Substitutions in a minibinder against Natterin-3

The target was Natterin-3, from Neoptera.

Target sequence, possibly a single domain of the protein: MTYGWAHPGPQGSYYWVHQYGGNVPPGAVLAGTDLDGGPIYIGRASYAGDVLPAKACPSHGCAYVSHAGAEISVKDYEILVGQNVAWRPASGGDIPSQAIKAGQTSAGEPLFVGRTMHEGTLTPGKVHPSHGCLYIPYGGEELRFDDYEILILM

Starting binder sequence: MSRAQLEDLLRQTQENLQGTKEPKVFLEQELKKLQVQYANSGGLSGEAREQIKEDIEMTKGGLKMSAQIIAHHEAVIAGLKRKLAAQ

In silico complex, binder last:
């Protein structure tokens, strides 16, 4: 894997595509489904000095990040596009070596993409290694989960 | 949504379903191994036995989550197939 994403590297790699509002680029990675049946994609956005994994909701015209206990909507974000990604069960802050880095705290800690079921939705969020959990933006809040799937590059 | 968009979403959801099913089999195997280890743990310290018990509970949590995701994807697939049949 030494020819990874930072090199003219492995075939079917992923990349981040800038979006505004509710556009969805071809090849966007599906993360889940909202209550209204609409697709949820994987995003990331800068907020408060962090680059945060985001819940991208095209039908809402925005993405959402979680930070400091709150859910925050953002209209300027990136969407993950790619192939050869998969979801793997994870818990307790375990980060498989293939996990896709999708953000970073202002202190330099890497953040990863996870997802979990909550109230009938399959919702993506940030896996925070030192906290040992997934956080998702939901209902105005930042919610913590100990069991989740983590996004990996195959 | 157009027919093409619905077909693409169906394919992606079907891929996601398989992607959760396969690792769940691995977790089921891991749970069985842990349960045997716990059953055979009488000669271990209390701390070692408690660690195995904690691992069992974590693995059960992962299996419950995976089962919920599978059921969710199956429901989404069924709904998409109904929409496509109505086109």
């Amino acid at each position: 894997m030494t020819y990874g994403w930072a090199h003219p590297g492995p075939q079917g790699s992923y990349y981040w595509v800038h979006q505004y509002g509710g556009n969805v680029p071809p090849g966007a990675v599906l993360a889940g489904t909202d209550l209204d049946g609409g697709p949820i994609y994987i995003g990331r956005a800068s907020y408060a000095g962090d680059v945060l994994p985001a819940k991208a909701c095209p039908s809402h015209g925005c993405a959402y990040v979680s930070h400091a206990g709150a859910e925050i909507s953002v209209k300027d974000y990136e969407i993950l596009v790619g192939q050869n990604v998969a979801w793997r069960p994870a818990s307790g802050g375990d980060i498989p070596s293939q996990a896709i880095k999708a953000g970073q705290t202002s202190a330099g800690e890497p953040l990863f993409v996870g997802r979990t079921m909550h109230e009938g939705t399959l919702t993506p969020g940030k896996v925070h290694p030192s906290h040992g959990c997934l956080y998702i933006p939901y209902g105005g809040e930042e919610l913590r989960f100990d069991d989740y799937e983590i996004l990996i590059l195959m | 949504m157009s027919r093409a968009q619905l077909e693409d979403l169906l394919r992606q959801t079907q891929e996601n379903l398989q992607g959760t099913k396969e690792p769940k089999v691995f977790l089921e195997q891991e749970l069985k191994k842990l349960q045997v280890q716990y059953a055979n743990s009488g000669g271990l310290s209390g701390e070692a036995r408690e660690q195995i018990k904690e691992d069992i509970e974590m693995t059960k949590g992962g299996l419950k989550m995976s089962a919920q995701i599978i059921a969710h994807h199956e429901a989404v697939i069924a709904g998409l197939k109904r929409k496509l049949a109505a086109q």

All structures and binding changes described here were predicted by a computational model, and none was observed in an experiment.

1. The substitution L9Y was made in the binder's first helix, and the predicted outcome for binding was a large improvement. Leucine had rested against target L30 alone. Tyrosine kept that contact, reached target G38 and P39, and formed hydrogen bonds with target T33 and the backbone of G37 and G38. Binder M1 also settled against target P39. The site probably suited tyrosine because it offered both a nonpolar surface for the ring and polar partners for the hydroxyl. This candidate became the baseline, the design on which further substitutions were made.

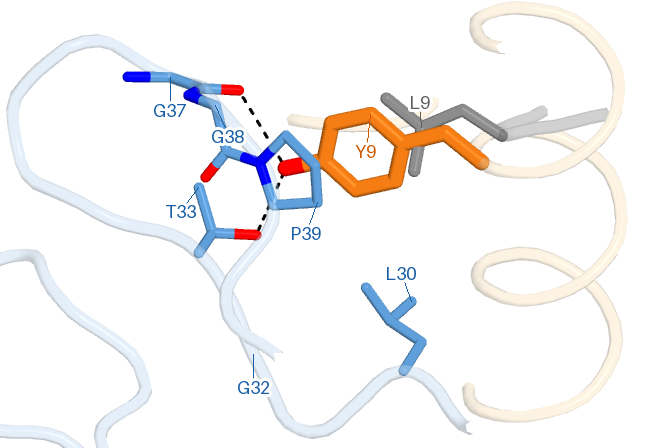
L9Y beside target L30, T33, G37, G38 and P39, with the old side chain in gray, the new one in orange and target residues in blue. Dashes in these pictures mark polar contacts in a single prediction; the text counts only contacts that most of the models share.

2. When introduced into the baseline, Y9A severely impaired predicted binding. Alanine only grazed target L30 and gave up the tyrosine's other packing and its hydrogen bonds. Farther away, binder N16 lost its hydrogen bonds to target W87 and R115, and binder M65 left target P89. These wider losses suggested that the tyrosine helped seat the binder as a whole. Y9 was retained.

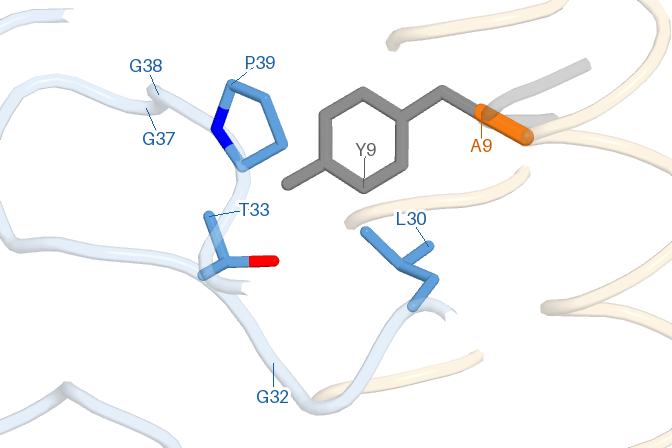
Y9A with target L30, T33, G37, G38 and P39.

3. Against this target, N16F in the first helix made for a far worse predicted binder. Asparagine had formed hydrogen bonds with target W87 and R115. The variant could not be placed reliably on the target, so its new contacts were unknown. A plausible reading was that a bulky ring with no hydrogen-bonding groups could not stand in for a small amide. The baseline kept N16.

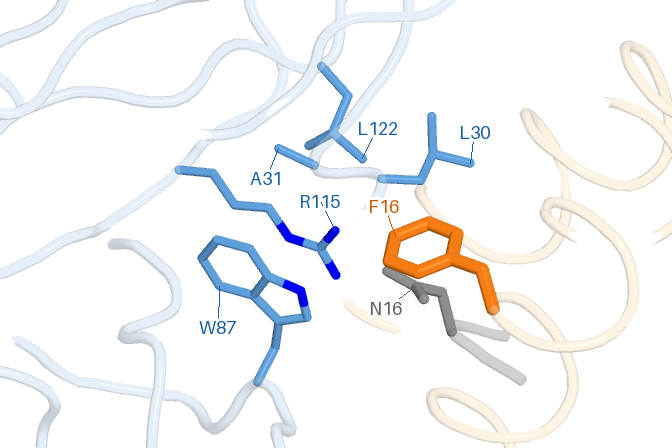
N16F with target L30, W87, R115 and L122.

4. Predicted affinity went up for the candidate combining P23F in the first helix with G61R in the second. Phenylalanine lay against target R88 and P89, as proline had. Glycine had scarcely reached target D147, whereas the long, positively charged arginine formed a salt bridge with it. Meanwhile, binder T20 lost its hydrogen bond to target E149, and binder L27 and M58 lost contact with target P89 and S91, respectively. The salt bridge may have helped, as may the removal of proline and glycine from helices, but neither substitution was tested alone. Both entered the baseline.

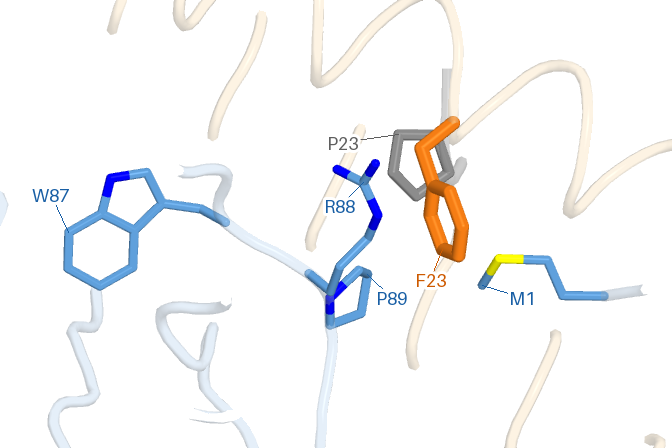
P23F with target M1, W87, R88 and P89.

5. After I69K in the second helix, the binder showed a large loss in computed affinity relative to the baseline. Isoleucine had packed against target M117 and E149. Lysine kept both contacts, added target L122 and formed a salt bridge with E149, so the contacts alone did not explain the loss. One possibility was that stripping water from a charged group beside methionine and leucine cost more than the salt bridge repaid. I69 stayed.

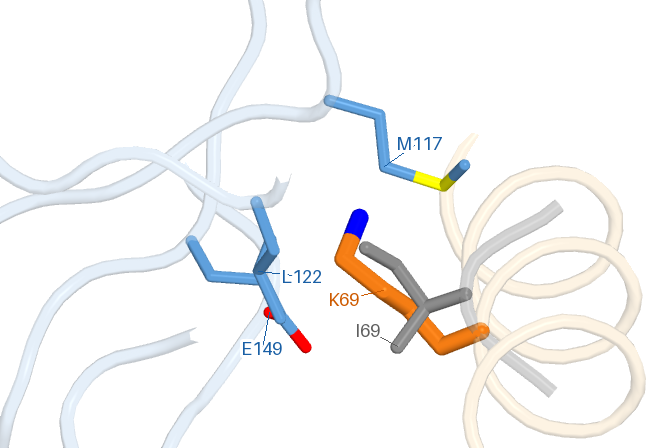
I69K with target M117, L122 and E149.

6. The F23Y variant was predicted to bind about as well as the baseline. Either ring sat against target R88 and P89, and the added hydroxyl found no hydrogen-bonding partner on the target. Unlike position 9, this position seemed to have no use for the polar tip of a tyrosine. The substitution was not carried forward.

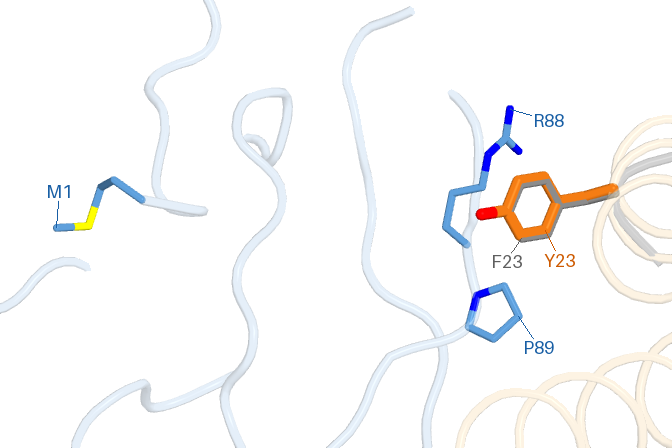
F23Y with target M1, R88 and P89.

7. The substitution G62H was made in the second helix, and the result was an improvement in modelled binding. Glycine had made only glancing contact with target P89. Histidine packed against target Y3, P89 and A90, with hydrogen bonds to Y3, S91 and the backbone of A90. Binder F23, F26 and L27 also gained contact with target Y3. The imidazole ring, which can both donate and accept hydrogen bonds, appeared to fill a gap and help bring the target's N-terminal loop into the interface. This candidate became the baseline.

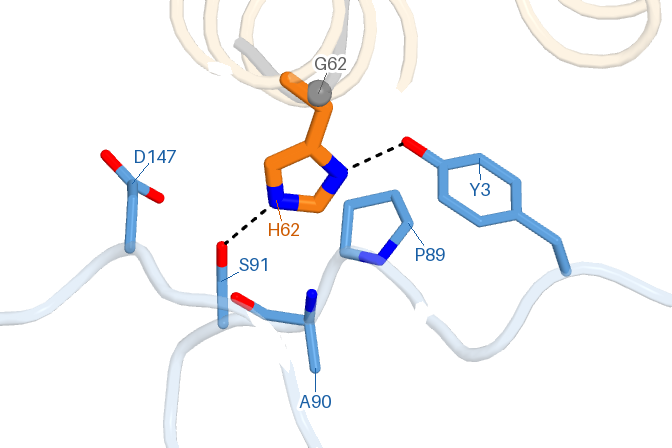
G62H with target Y3, P89, A90 and S91.

8. Introduced together into the first helix, F26L and L27G had essentially no effect on predicted binding. F26 had touched target Y3 and W5, and L27 had touched target Y3 and P89, but neither replacement held a lasting contact. Binder F23 also lost target Y3, and binder D55 and M58 lost target M1. In exchange, binder T20 formed a hydrogen bond with target E149, while binder F23 and H62 reached target W87 and D147, respectively. Either the gains offset the losses or the lost contacts had contributed little. Neither substitution was kept.

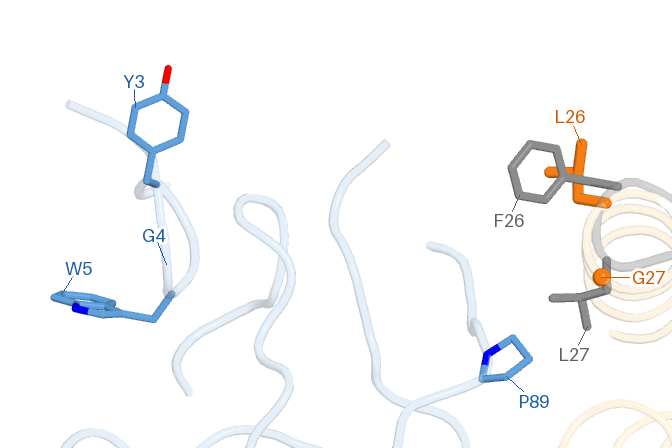
F26L and L27G with target Y3, G4, W5 and P89.

9. I69E made for a much poorer binder in the predictions. Isoleucine had lain against target M117 and E149, and with glutamate no dependable arrangement of the complex emerged. Repulsion from target E149 may have contributed, but lysine had also fared badly here. The inference that fitted both candidates was that this position needed a nonpolar side chain and tolerated neither charge. The baseline was unchanged.

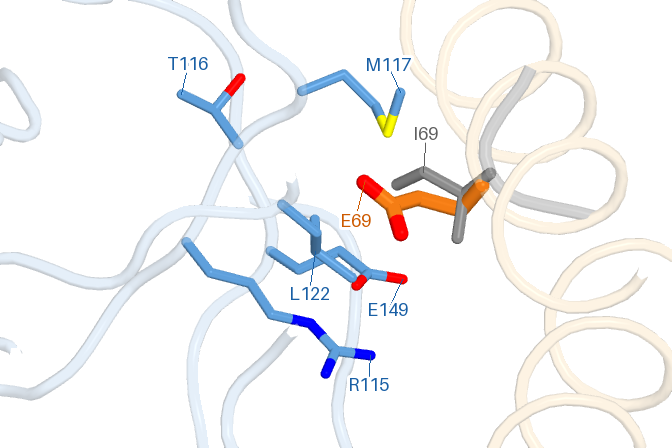
I69E, laid onto the earlier design's pose, with target R115, M117, L122 and E149.

10. Predicted affinity for the Q12N variant stayed about the same. In the first helix, glutamine had packed against target L30 and formed hydrogen bonds with the backbone of target A28 and L30. Asparagine, shorter by a methylene group, kept only the packing. Those hydrogen bonds apparently added little, as can happen when water is an equally good partner. Q12 remained.

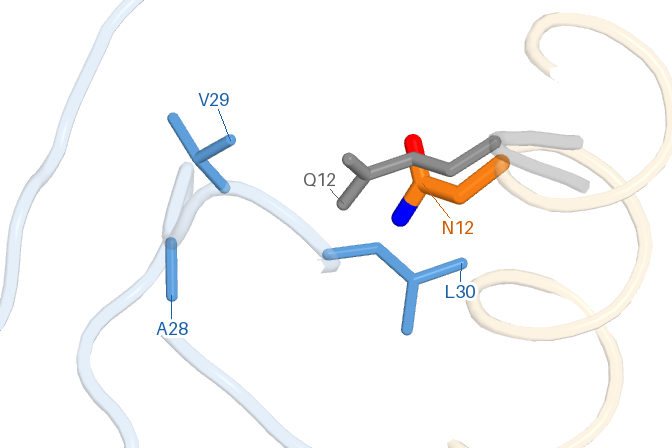
Q12N with target A28, V29 and L30.

11. After F23V, computed affinity was roughly level with the baseline. Phenylalanine had contacted target Y3, W5, R88 and P89. The smaller valine kept W5 and P89, while binder E30 gained contact with target Y3. Together with F23Y, this suggested that position 23 accepted hydrophobic side chains of varied size and did not require a ring. The baseline kept F23.

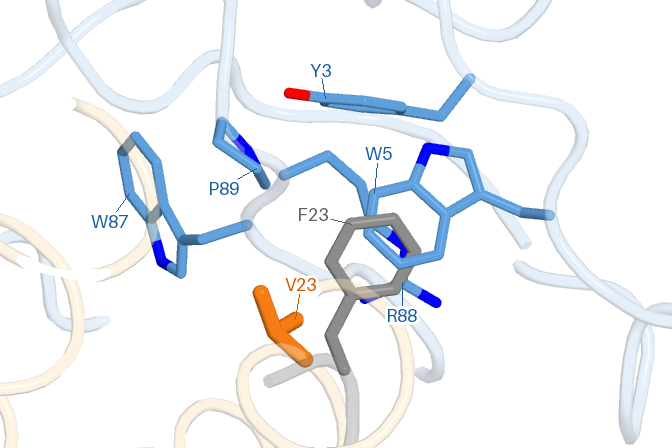
F23V with target Y3, W5, R88 and P89.

12. The M58R variant was expected to bind the target about as well as the baseline. Methionine, in the second helix, had rested against target M1, Y3 and S91. Arginine kept M1 and S91, lost Y3 and formed no salt bridge. Its long aliphatic stem may have stood in for methionine while its charge stayed in water. It was not adopted.

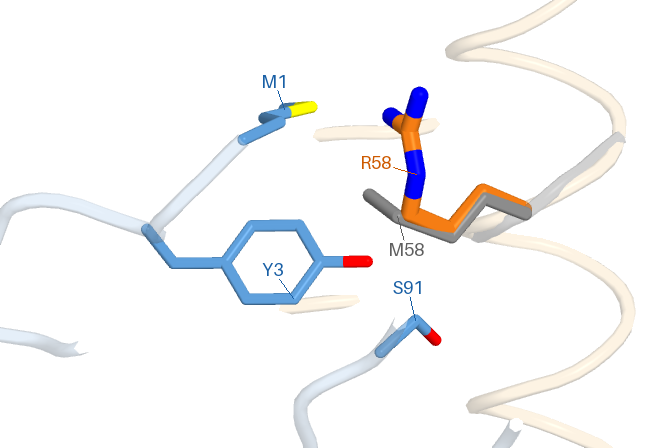
M58R with target M1, Y3 and S91.

13. The substitutions I69K and H72R were made together in the second helix, and the outcome was a steep decline in predicted binding. I69 had contacted target M117 and E149, and H72 had contacted target T33, M117 and L122. The variant's placement was too uncertain to assign new contacts. Since I69K alone had been very damaging in an earlier baseline, it could have accounted for the decline. H72R did not rescue it, but its own effect remained unknown. Both were dropped.

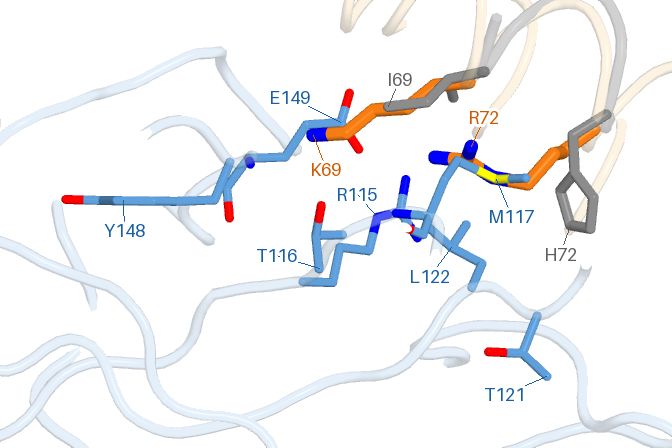
I69K and H72R, laid onto the earlier design's pose, with target M117, L122, Y148 and E149.

14. When introduced into the first helix, T13V left modelled binding essentially unchanged. Threonine and the similarly shaped valine each only brushed target L30, so exchanging a hydroxyl for a methyl group probably mattered little. Binder Q12 lost its hydrogen bond to the backbone of target A28, a bond that Q12N had already suggested was dispensable. T13 stayed.

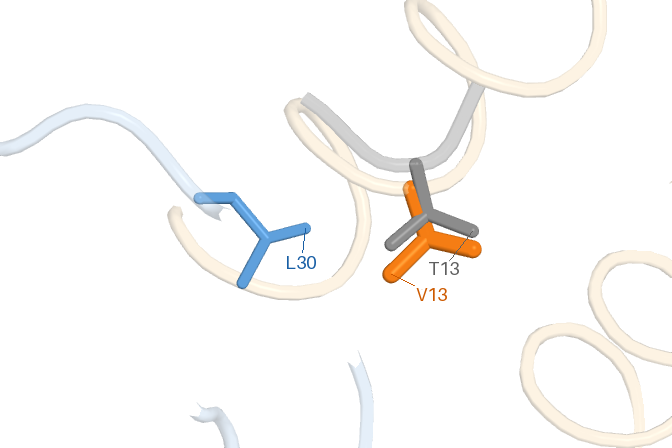
T13V with target L30.

15. T59N in the second helix made for a binder of much the same predicted strength. Threonine had packed against target Y3 and formed a hydrogen bond with it, whereas asparagine hardly reached it. Binder M58 also lost target Y3, and binder H62 lost its hydrogen bond to the backbone of target A90. The remaining contacts in this region seemed sufficient to absorb the losses. The baseline kept T59.

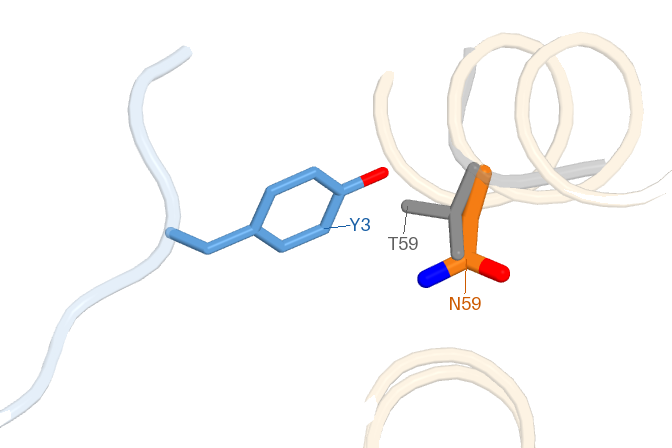
T59N with target Y3.

16. Predicted affinity held about steady for the candidate combining F26E with H73F. In the first helix, glutamate gave up the phenylalanine's packing against target Y3 and W5 and made no stable contact of its own. In the second, histidine had only skimmed target R115 and L122, while phenylalanine packed against L122. Binder Y9 gained packing with target G37, and binder H72 a hydrogen bond to target T33, but binder M58 and M65 lost target Y3 and D147, respectively. The substitutions may each have been neutral, or their effects may have cancelled. Neither was carried forward.

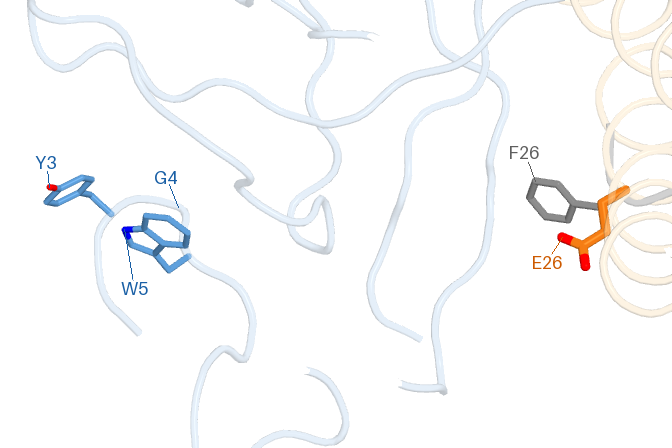
F26E with target Y3, G4 and W5.

The best design overall was candidate 7, which carried L9Y, P23F, G61R and G62H. It was predicted to bind far better than the starting design, and its interface was modelled with confidence.

Final binder sequence: MSRAQLEDYLRQTQENLQGTKEFKVFLEQELKKLQVQYANSGGLSGEAREQIKEDIEMTKRHLKMSAQIIAHHEAVIAGLKRKLAAQ

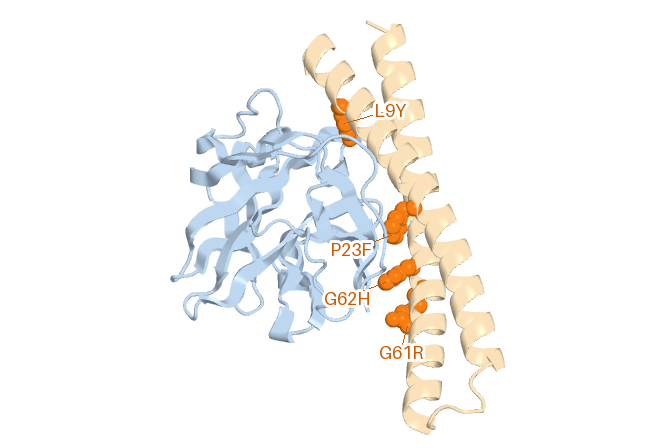
The whole final complex, with the target in pale blue, the binder in pale orange and the side chains that differ from the start as orange spheres.

On the binder's first helix, the predictions favored a tyrosine at position 9, able to pack against target L30 and P39 while forming hydrogen bonds with target T33 and the nearby backbone. They also favored the small, polar asparagine at position 16, facing target R115. On the second helix, they favored a histidine at position 62, among target Y3, P89, A90 and S91, and the nonpolar isoleucine at position 69, against target M117. An arginine at position 61, paired with target D147, was favored in combination with binder F23, although their separate contributions were unresolved.

Binder positions 12, 13, 23, 58 and 59 tolerated the single replacements tried, and positions 26, 27 and 73 tolerated paired ones, even when contacts disappeared. The changes to avoid, according to the predictions, were cutting position 9 back to alanine, placing a bulky nonpolar ring at position 16, and putting a charge of either sign at position 69, even with a salt bridge to target E149 within reach.